# A nanobody at a helix and a strand

Charged residues are easy to solvate and hard to bury, and this site mixes them with hydrophobic ones along a helix and a neighbouring strand. A binder has to cover the nonpolar surface while accommodating both charges and backbone polar groups. The target was a polymerase beta nucleotidyltransferase domain-containing protein from the Microgenomates group. All structures and effects on binding here were computed, not measured.

Target: MSKYEKRLKQLVEILSEFKPEKIYTYGSWTKGSAKKDSDIDLALVVKTNSDTLELKREIAVKLFDEKYPYDLEPDIRVITKDVFNYRLSKGDPFVSNVAAGRLIYES

Starting nanobody: EVQLVESGGGVVQPGGSLRLSCVASRITVSDYNMAWYRQTPGNQRDWLATILITGLTFYADSVKGRFTVSRDNAKNTVYLQMNSLRPEDTALYYCRDFQDGYWGQGTLVTVSS

The predicted pose of the binder on its target:
């Protein structure tokens, strides 16, 4: 298992404990254009009334408590379902890129 | 039409093992991300594990180290090997196709205390 695969596995398994609606990975690693130290891009789609700022803080604390090594930097985006679906329907480039990525978890 | 058929459920004692199977028709399982779930009465389905097209696997904390998802492409089958079973693992188990969202019928696992 590559370093990328090990870190992706760690991140997704930790993130699944927050019971999001979906977890996507996207970006250079999914497109075959990653450099050795490229960030791991992840998006959590969460229920509509979630406090996304608080959730990002809780995720950061959990990564620290789990001793995530940060040899590959996680770029974790947290988006509510209503905002995600609305932006996708409008052709938003960022959300469209996330949705074209790899769905790893769905509740 | 696409069908996913789970089997291998049954009654086991705590600490026992069981292997569940998910046989697919009309799709090739190696072309899809596949997942296992379980459901107890009155509760939402719980995600347990995913196996990607690439073969990389992911597990819920509640089953990590005890359950293993795998694939046999020759048999068009996804497996869930369940070890060190506990009474709280008693549930109806489902497999799912992430591409088209197909569900199986479920197979019942009972772990007697």
């Amino acid at each position: 298992m590559s370093k990328y695969e090990k870190r992706l596995k760690q991140l997704v398994e930790i993130l699944s404990e927050f019971k999001p609606e979906k977890i996507y990975t996207y970006g250079s690693w999914t497109k075959g254009s990653a450099k050795k130290d490229s960030d791991i891009d992840l998006a959590l789609v969460v229920k509509t009334n979630s406090d996304t700022l608080e959730l990002k803080r809780e995720i950061a604390v959990k990564l620290f408590d789990e001793k995530y090594p940060y040899d590959l930097e996680p770029d974790i985006r947290v988006i509510t379902k209503d905002v995600f679906n609305y932006r996708l329907s409008k052709g938003d480039p960022f959300v469209s890129n996330v949705a074209a990525g790899r769905l790893i978890y769905e509740s | 039409e696409v069908q996913l058929v789970e089997s291998g459920g049954g009654v086991v004692q705590p600490g026992g093992s069981l292997r569940l199977s998910c046989v697919a028709s009309r799709i090739t399982v190696s072309d899809y991300n596949m997942a296992w779930y379980r459901q107890t009465p009155g509760n939402q389905r719980d995600w347990l594990a995913t196996i990607l097209i690439t073969g990389l696997t992911f597990y819920a904390d509640s089953v990590k180290g005890r359950f293993t998802v795998s694939r046999d492409n020759a048999k068009n089958t996804v497996y869930l090997q369940m070890n060190s079973l506990r009474p709280e693992d008693t549930a109806l188990y489902y497999c799912r196709d992430f591409q088209d969202g197909y569900w199986g019928q479920g197979t019942l696992v009972t772990v007697s205390s």

Numbering is sequential along each chain, without an antibody scheme. Every change was made in the nanobody and compared with the baseline, the best design up to then.

## CDR2 and neighbouring CDR1

The T50N variant was predicted to be a far weaker binder than the baseline. T50, in CDR2, had hydrogen-bonded to the backbone of target I104, and with asparagine no reliable pose emerged. Asparagine can also hydrogen-bond, so the position probably demanded a particular geometry.

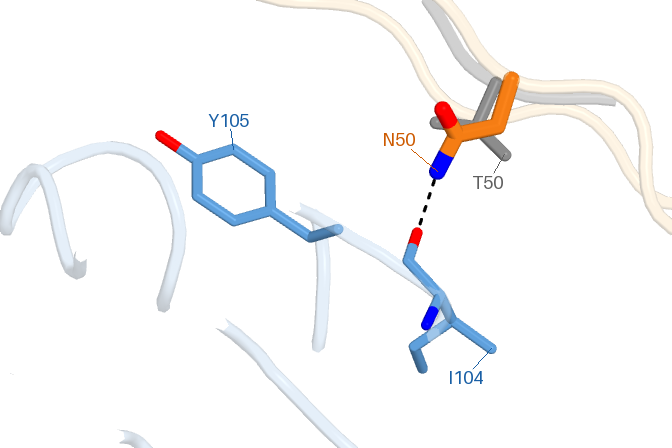
T50N near target I104 and Y105, with the old side chain gray, the new one orange and target residues blue. The close-ups each come from a single predicted structure, whose polar contacts are dashed; the text follows the consensus of the predictions, so the two can differ.

Under T50I with Y59Q, the modelled interface became much weaker. I50 packed against target I104 but had no hydroxyl to bond with its backbone, and binder L52 lost contact with I104. Q59, also in CDR2, kept the backbone bond to target E13 and added a hydrogen bond to K9. The lost strand contacts were plausible culprits, though the pairing prevented assigning blame.

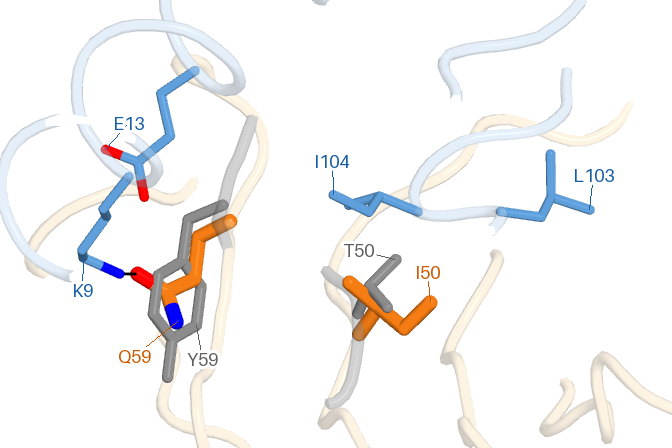
Y59Q and T50I with target K9, E13, L103 and I104.

With T28F, predicted engagement remained about steady. Neither side chain at this CDR1 position held a lasting contact, so the ring apparently had nothing to bury against. The baseline stood.

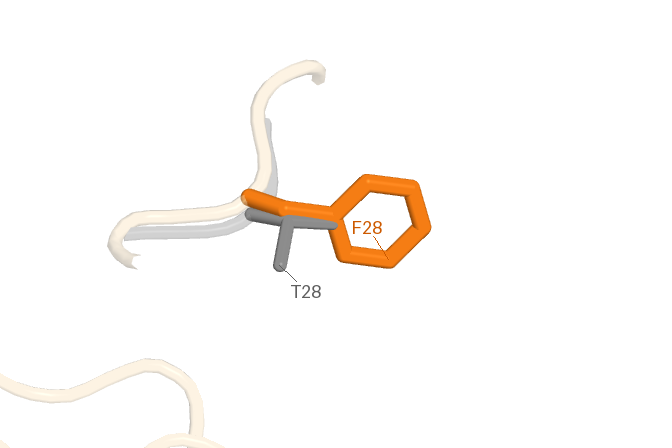
T28F, with no target residue near enough to draw.

The L52N change seemed to hurt predicted binding badly. This CDR2 leucine had lain against target R102 and I104, and the variant could not be placed with confidence. Asparagine is similar in size, suggesting that the nonpolar surface was what mattered.

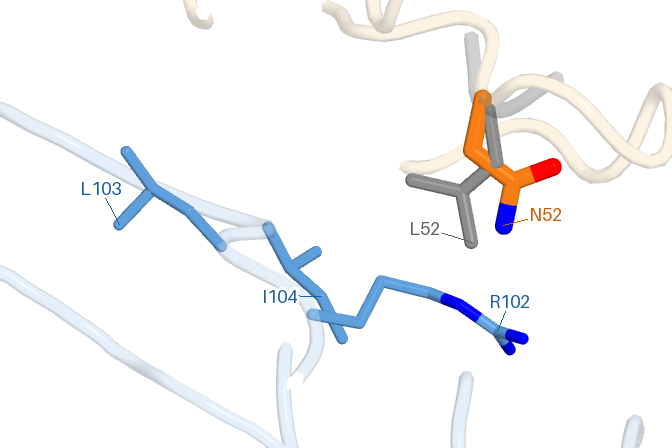
L52N overlaid on the earlier pose, beside target R102, L103 and I104.

When the binder took on Y32V and T54S, its predicted engagement was essentially preserved. Neither position, in CDR1 and CDR2 respectively, touched the target consistently before or after, which probably explained the tolerance. The pair was not kept.

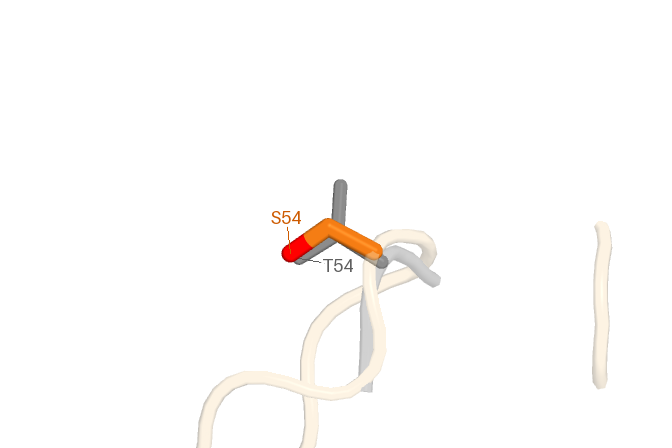
T54S, with no target residue within drawing range.

The F58Q variant was a far weaker binder in the prediction. F58, in CDR2, had bridged target L8, K9 and V12 on the helix and I104 on the strand. Glutamine gave no dependable pose, presumably because a flexible amide could not replace the ring in that largely hydrophobic patch.

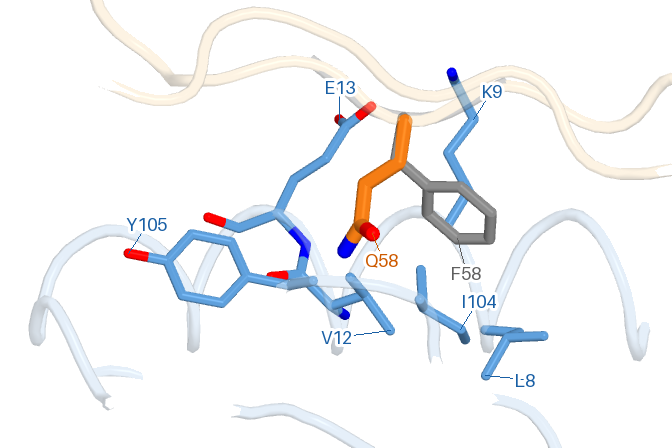
F58Q overlaid on the earlier pose, among target L8, K9, V12, E13, I104 and Y105.

Under I53V with G55D, the computed interface became stronger. Neither CDR2 position made a steady contact in either design, so the contacts did not explain the gain. An effect on loop shape was conceivable. Both changes entered the baseline.

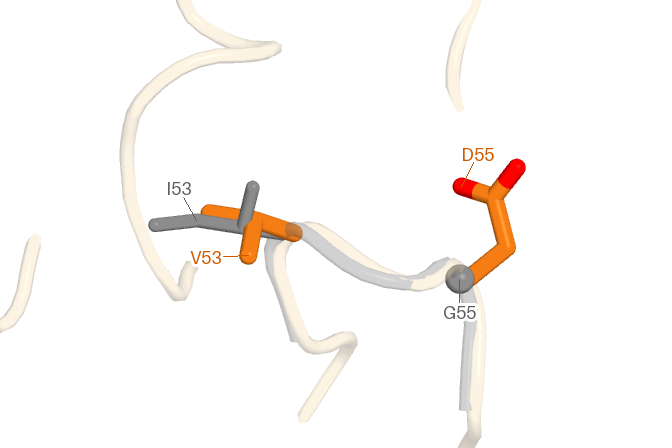
I53V and G55D, with no target residue close enough to show.

## CDR3 and the helix-facing side chains

With F98E, modelled engagement faded sharply. F98, in CDR3, had rested along target L103, I104, Y105 and E106, and the variant had no trustworthy pose. Glutamate removed nonpolar surface and would have brought a negative charge near E106, either of which could have been costly.

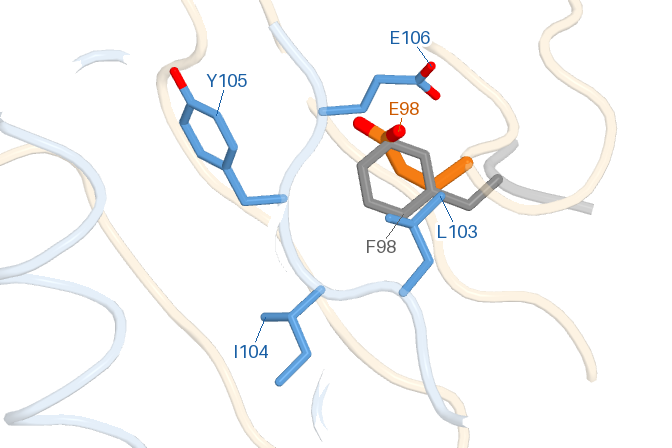
F98E overlaid on the earlier pose, along target L103 to E106.

Together, F58Y and R96T seemed to hurt greatly in the prediction. No confident pose remained. Tyrosine added a hydroxyl to the ring between helix and strand, while threonine removed the CDR3 charge that had formed a salt bridge with target E106. Either could have contributed.

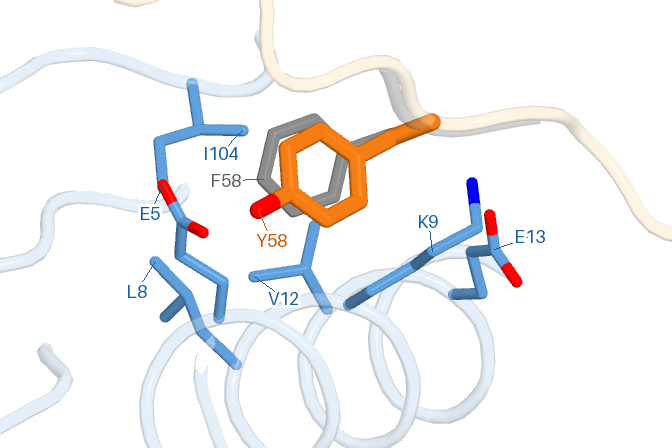
F58Y overlaid on the earlier pose, near target E5, L8, K9, V12, E13 and I104.

When the binder took on Y32K and F98L, its predicted engagement was enhanced. Position 32 still made no steady contact, and L98 only grazed the target stretch from L103 to E106 that phenylalanine had covered. The contacts offered no explanation for the gain, but the ring was evidently dispensable in this combination. Both changes were carried forward.

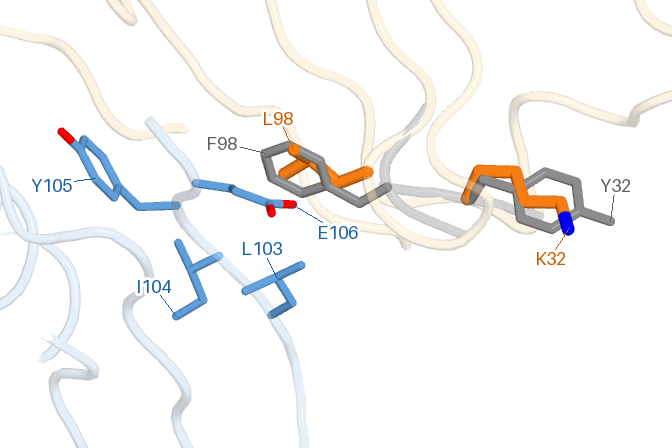
F98L and Y32K, with target L103 to E106.

The L56K variant was predicted to bind far more weakly than the new baseline. L56, in CDR2, had packed against target M1 and E5, and lysine left the pose uncertain. Although E5 offered an opposite charge, leucine's shape and nonpolar surface apparently counted for more.

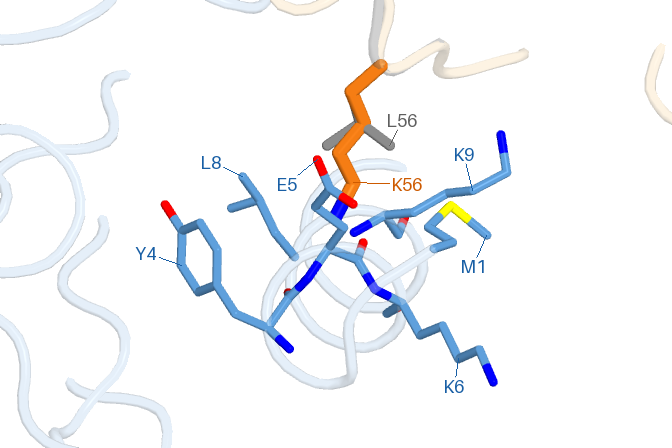
L56K overlaid on the earlier pose, near target M1, Y4, E5, K6, L8 and K9.

Under N33E with F58Y, the modelled interface became weaker. CDR1 position 33 traded a hydrogen bond to the backbone of target L103 for a salt bridge with R102. Y58 kept V12 and I104, left L8 and K9 for E13, and hydrogen-bonded to the I104 backbone. Binder L56 picked up L8 and K9, and L98 picked up I104, but T50 lost both its bond and its packing there. The tyrosine may have displaced T50, though neither change was tested alone.

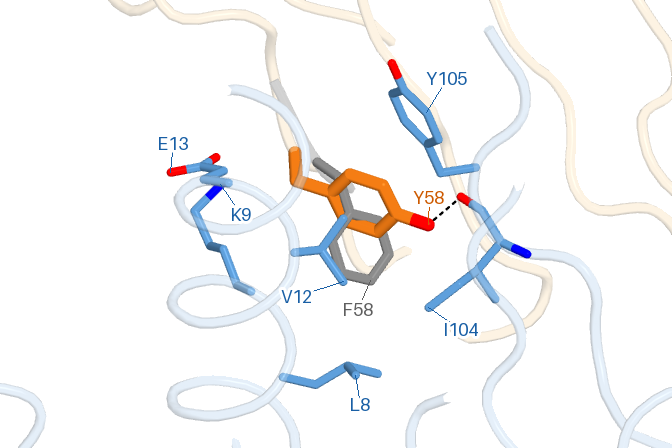
F58Y among target L8, K9, V12, E13, I104 and Y105.

## Along the strand and the start of the helix

With T50I and L98Y, predicted engagement fell steeply. T50 had been both bonding to and packing on target I104, while L98 lightly touched the strand. The variant removed the hydroxyl at one position and added bulk at the other, and it yielded no reliable pose.

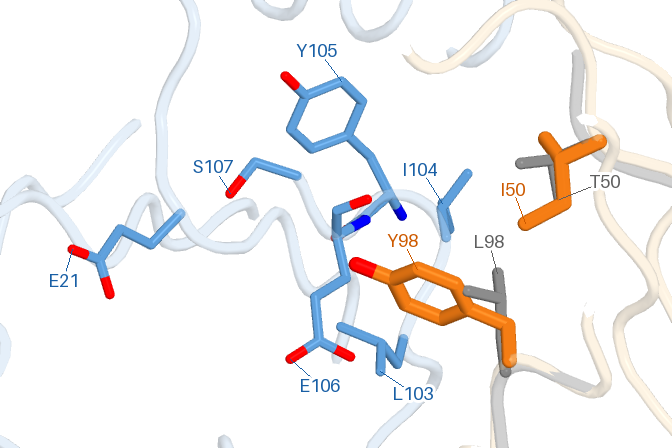
L98Y and T50I overlaid on the earlier pose, with target E21 and L103 to S107.

The L56I change seemed to do considerable harm to modelled binding. Isoleucine kept target E5 but lost M1, although binder L98 gained packing on I104. Since lysine had also fared badly, hydrophobicity alone looked insufficient, and leucine's branching probably suited the start of the helix.

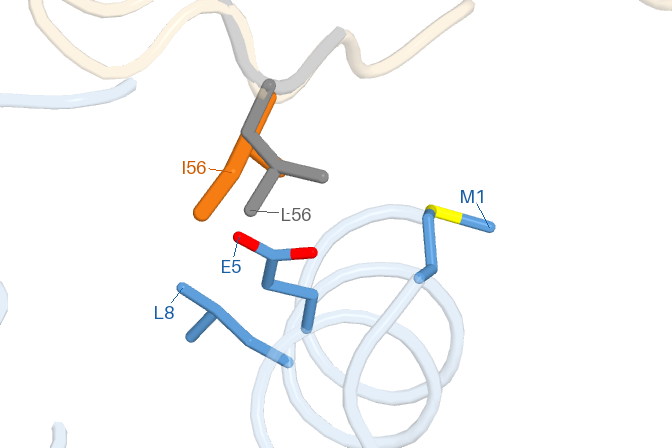
L56I beside target M1, E5 and L8.

When the binder took on L98Y alone, its predicted engagement was severely impaired. Leucine's light contact with target L103 to E106 gave way to an uncertain pose, so tyrosine could have accounted for the earlier loss with T50I. Phenylalanine had been accommodated here, which pointed to the hydroxyl's polarity or extra reach.

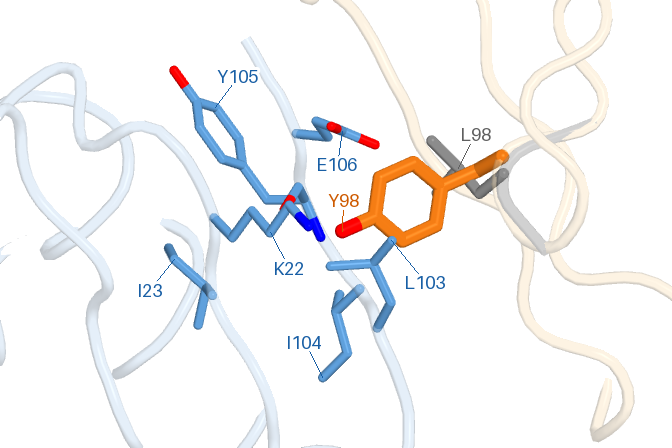
L98Y overlaid on the earlier pose, near target K22, I23 and L103 to E106.

The variant with T50I and T57S was a much weaker binder in the model. It could not be docked confidently. T57, in CDR2, had bonded to target K9 through its backbone, which serine retains. Suspicion therefore fell on losing the T50 hydroxyl, though serine might also have loosened the loop.

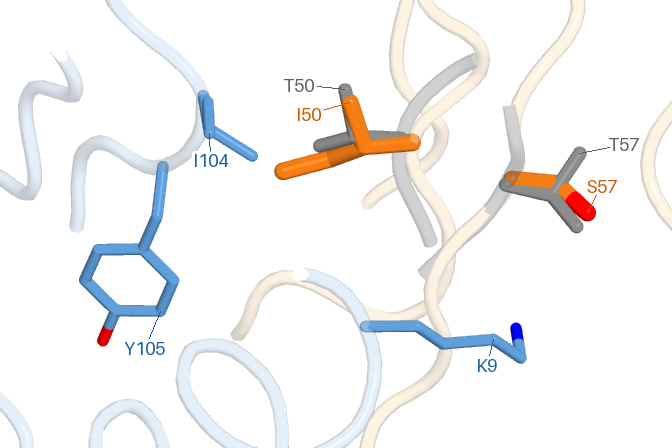
T50I and T57S overlaid on the earlier pose, with target K9, I104 and Y105.

Under N33T, the predicted interface became stronger. Threonine gave up the hydrogen bond to the backbone of target L103 and scarcely touched that residue, but binder L98 now packed on L103 and I104. The shorter side chain may have let CDR3 settle against the strand. This became the baseline.

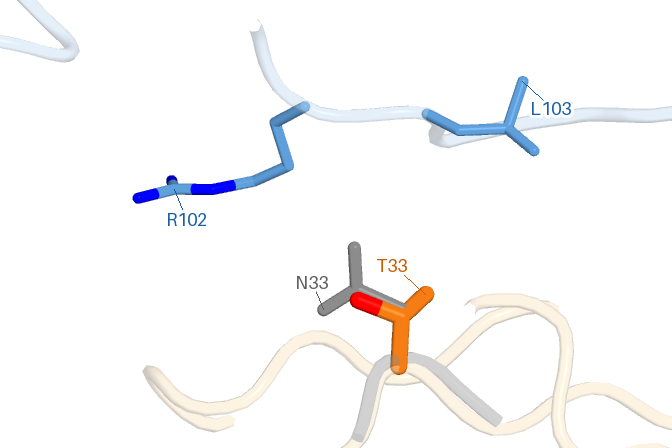
N33T beside target R102 and L103.

With T50S and R96H, computed engagement faded greatly. Serine kept the hydrogen bond to target I104 but, lacking threonine's methyl, lost the packing. Histidine, shorter than arginine and usually neutral, made only glancing contact with E106 in place of the salt bridge. The two losses could not be separated.

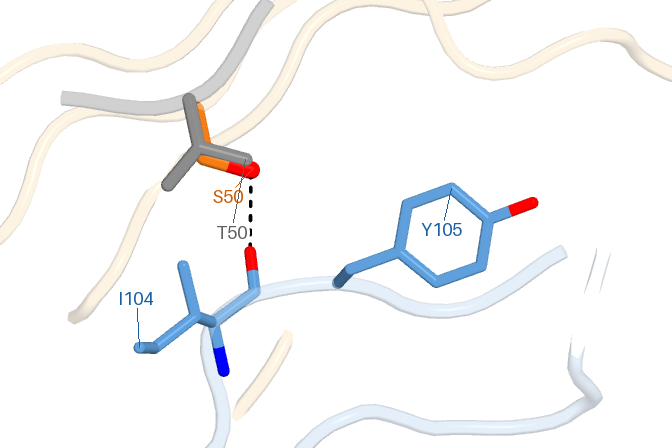
T50S near target I104 and Y105.

## The whole interface

The best design combined Y32K, N33T, I53V, G55D and F98L. It had a confidently modelled interface and was predicted to bind far better than the starting nanobody.

Final nanobody: EVQLVESGGGVVQPGGSLRLSCVASRITVSDKTMAWYRQTPGNQRDWLATILVTDLTFYADSVKGRFTVSRDNAKNTVYLQMNSLRPEDTALYYCRDLQDGYWGQGTLVTVSS

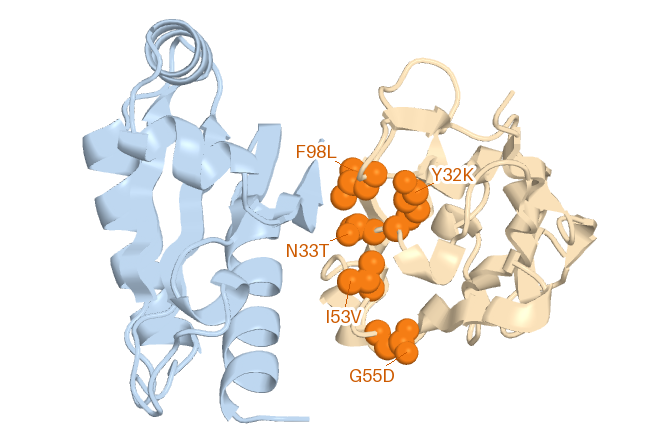
The final complex, with the target pale blue, the binder pale orange and side chains that differ from the start as orange spheres.

The predictions favored a closely fitted CDR2: threonine at 50 to bond with and pack on target I104, leucine at 52 against R102 and I104, leucine at 56 against M1 and E5, and phenylalanine at 58 between helix and strand. Along the strand they favored nonpolar L98, accompanied by the small T33, and retention of R96 opposite target E106, although R96 was only ever changed alongside another residue.

The framework supplied contacts that were never tested: Y37 to the backbone of target E106, W47 on S16 and Y105, K64 paired with E13, and D61 against E17 despite their like charges. The backbones of binder residues 57 and 59 held target K9 and E13.

The models argued against polar or charged replacements at binder positions 52, 56, 58 and 98, and against assuming that a similar side chain would do, as with isoleucine at 56 or tyrosine at 98. A new hydrogen bond or salt bridge did not improve predicted binding when established contacts with target I104 were lost alongside it.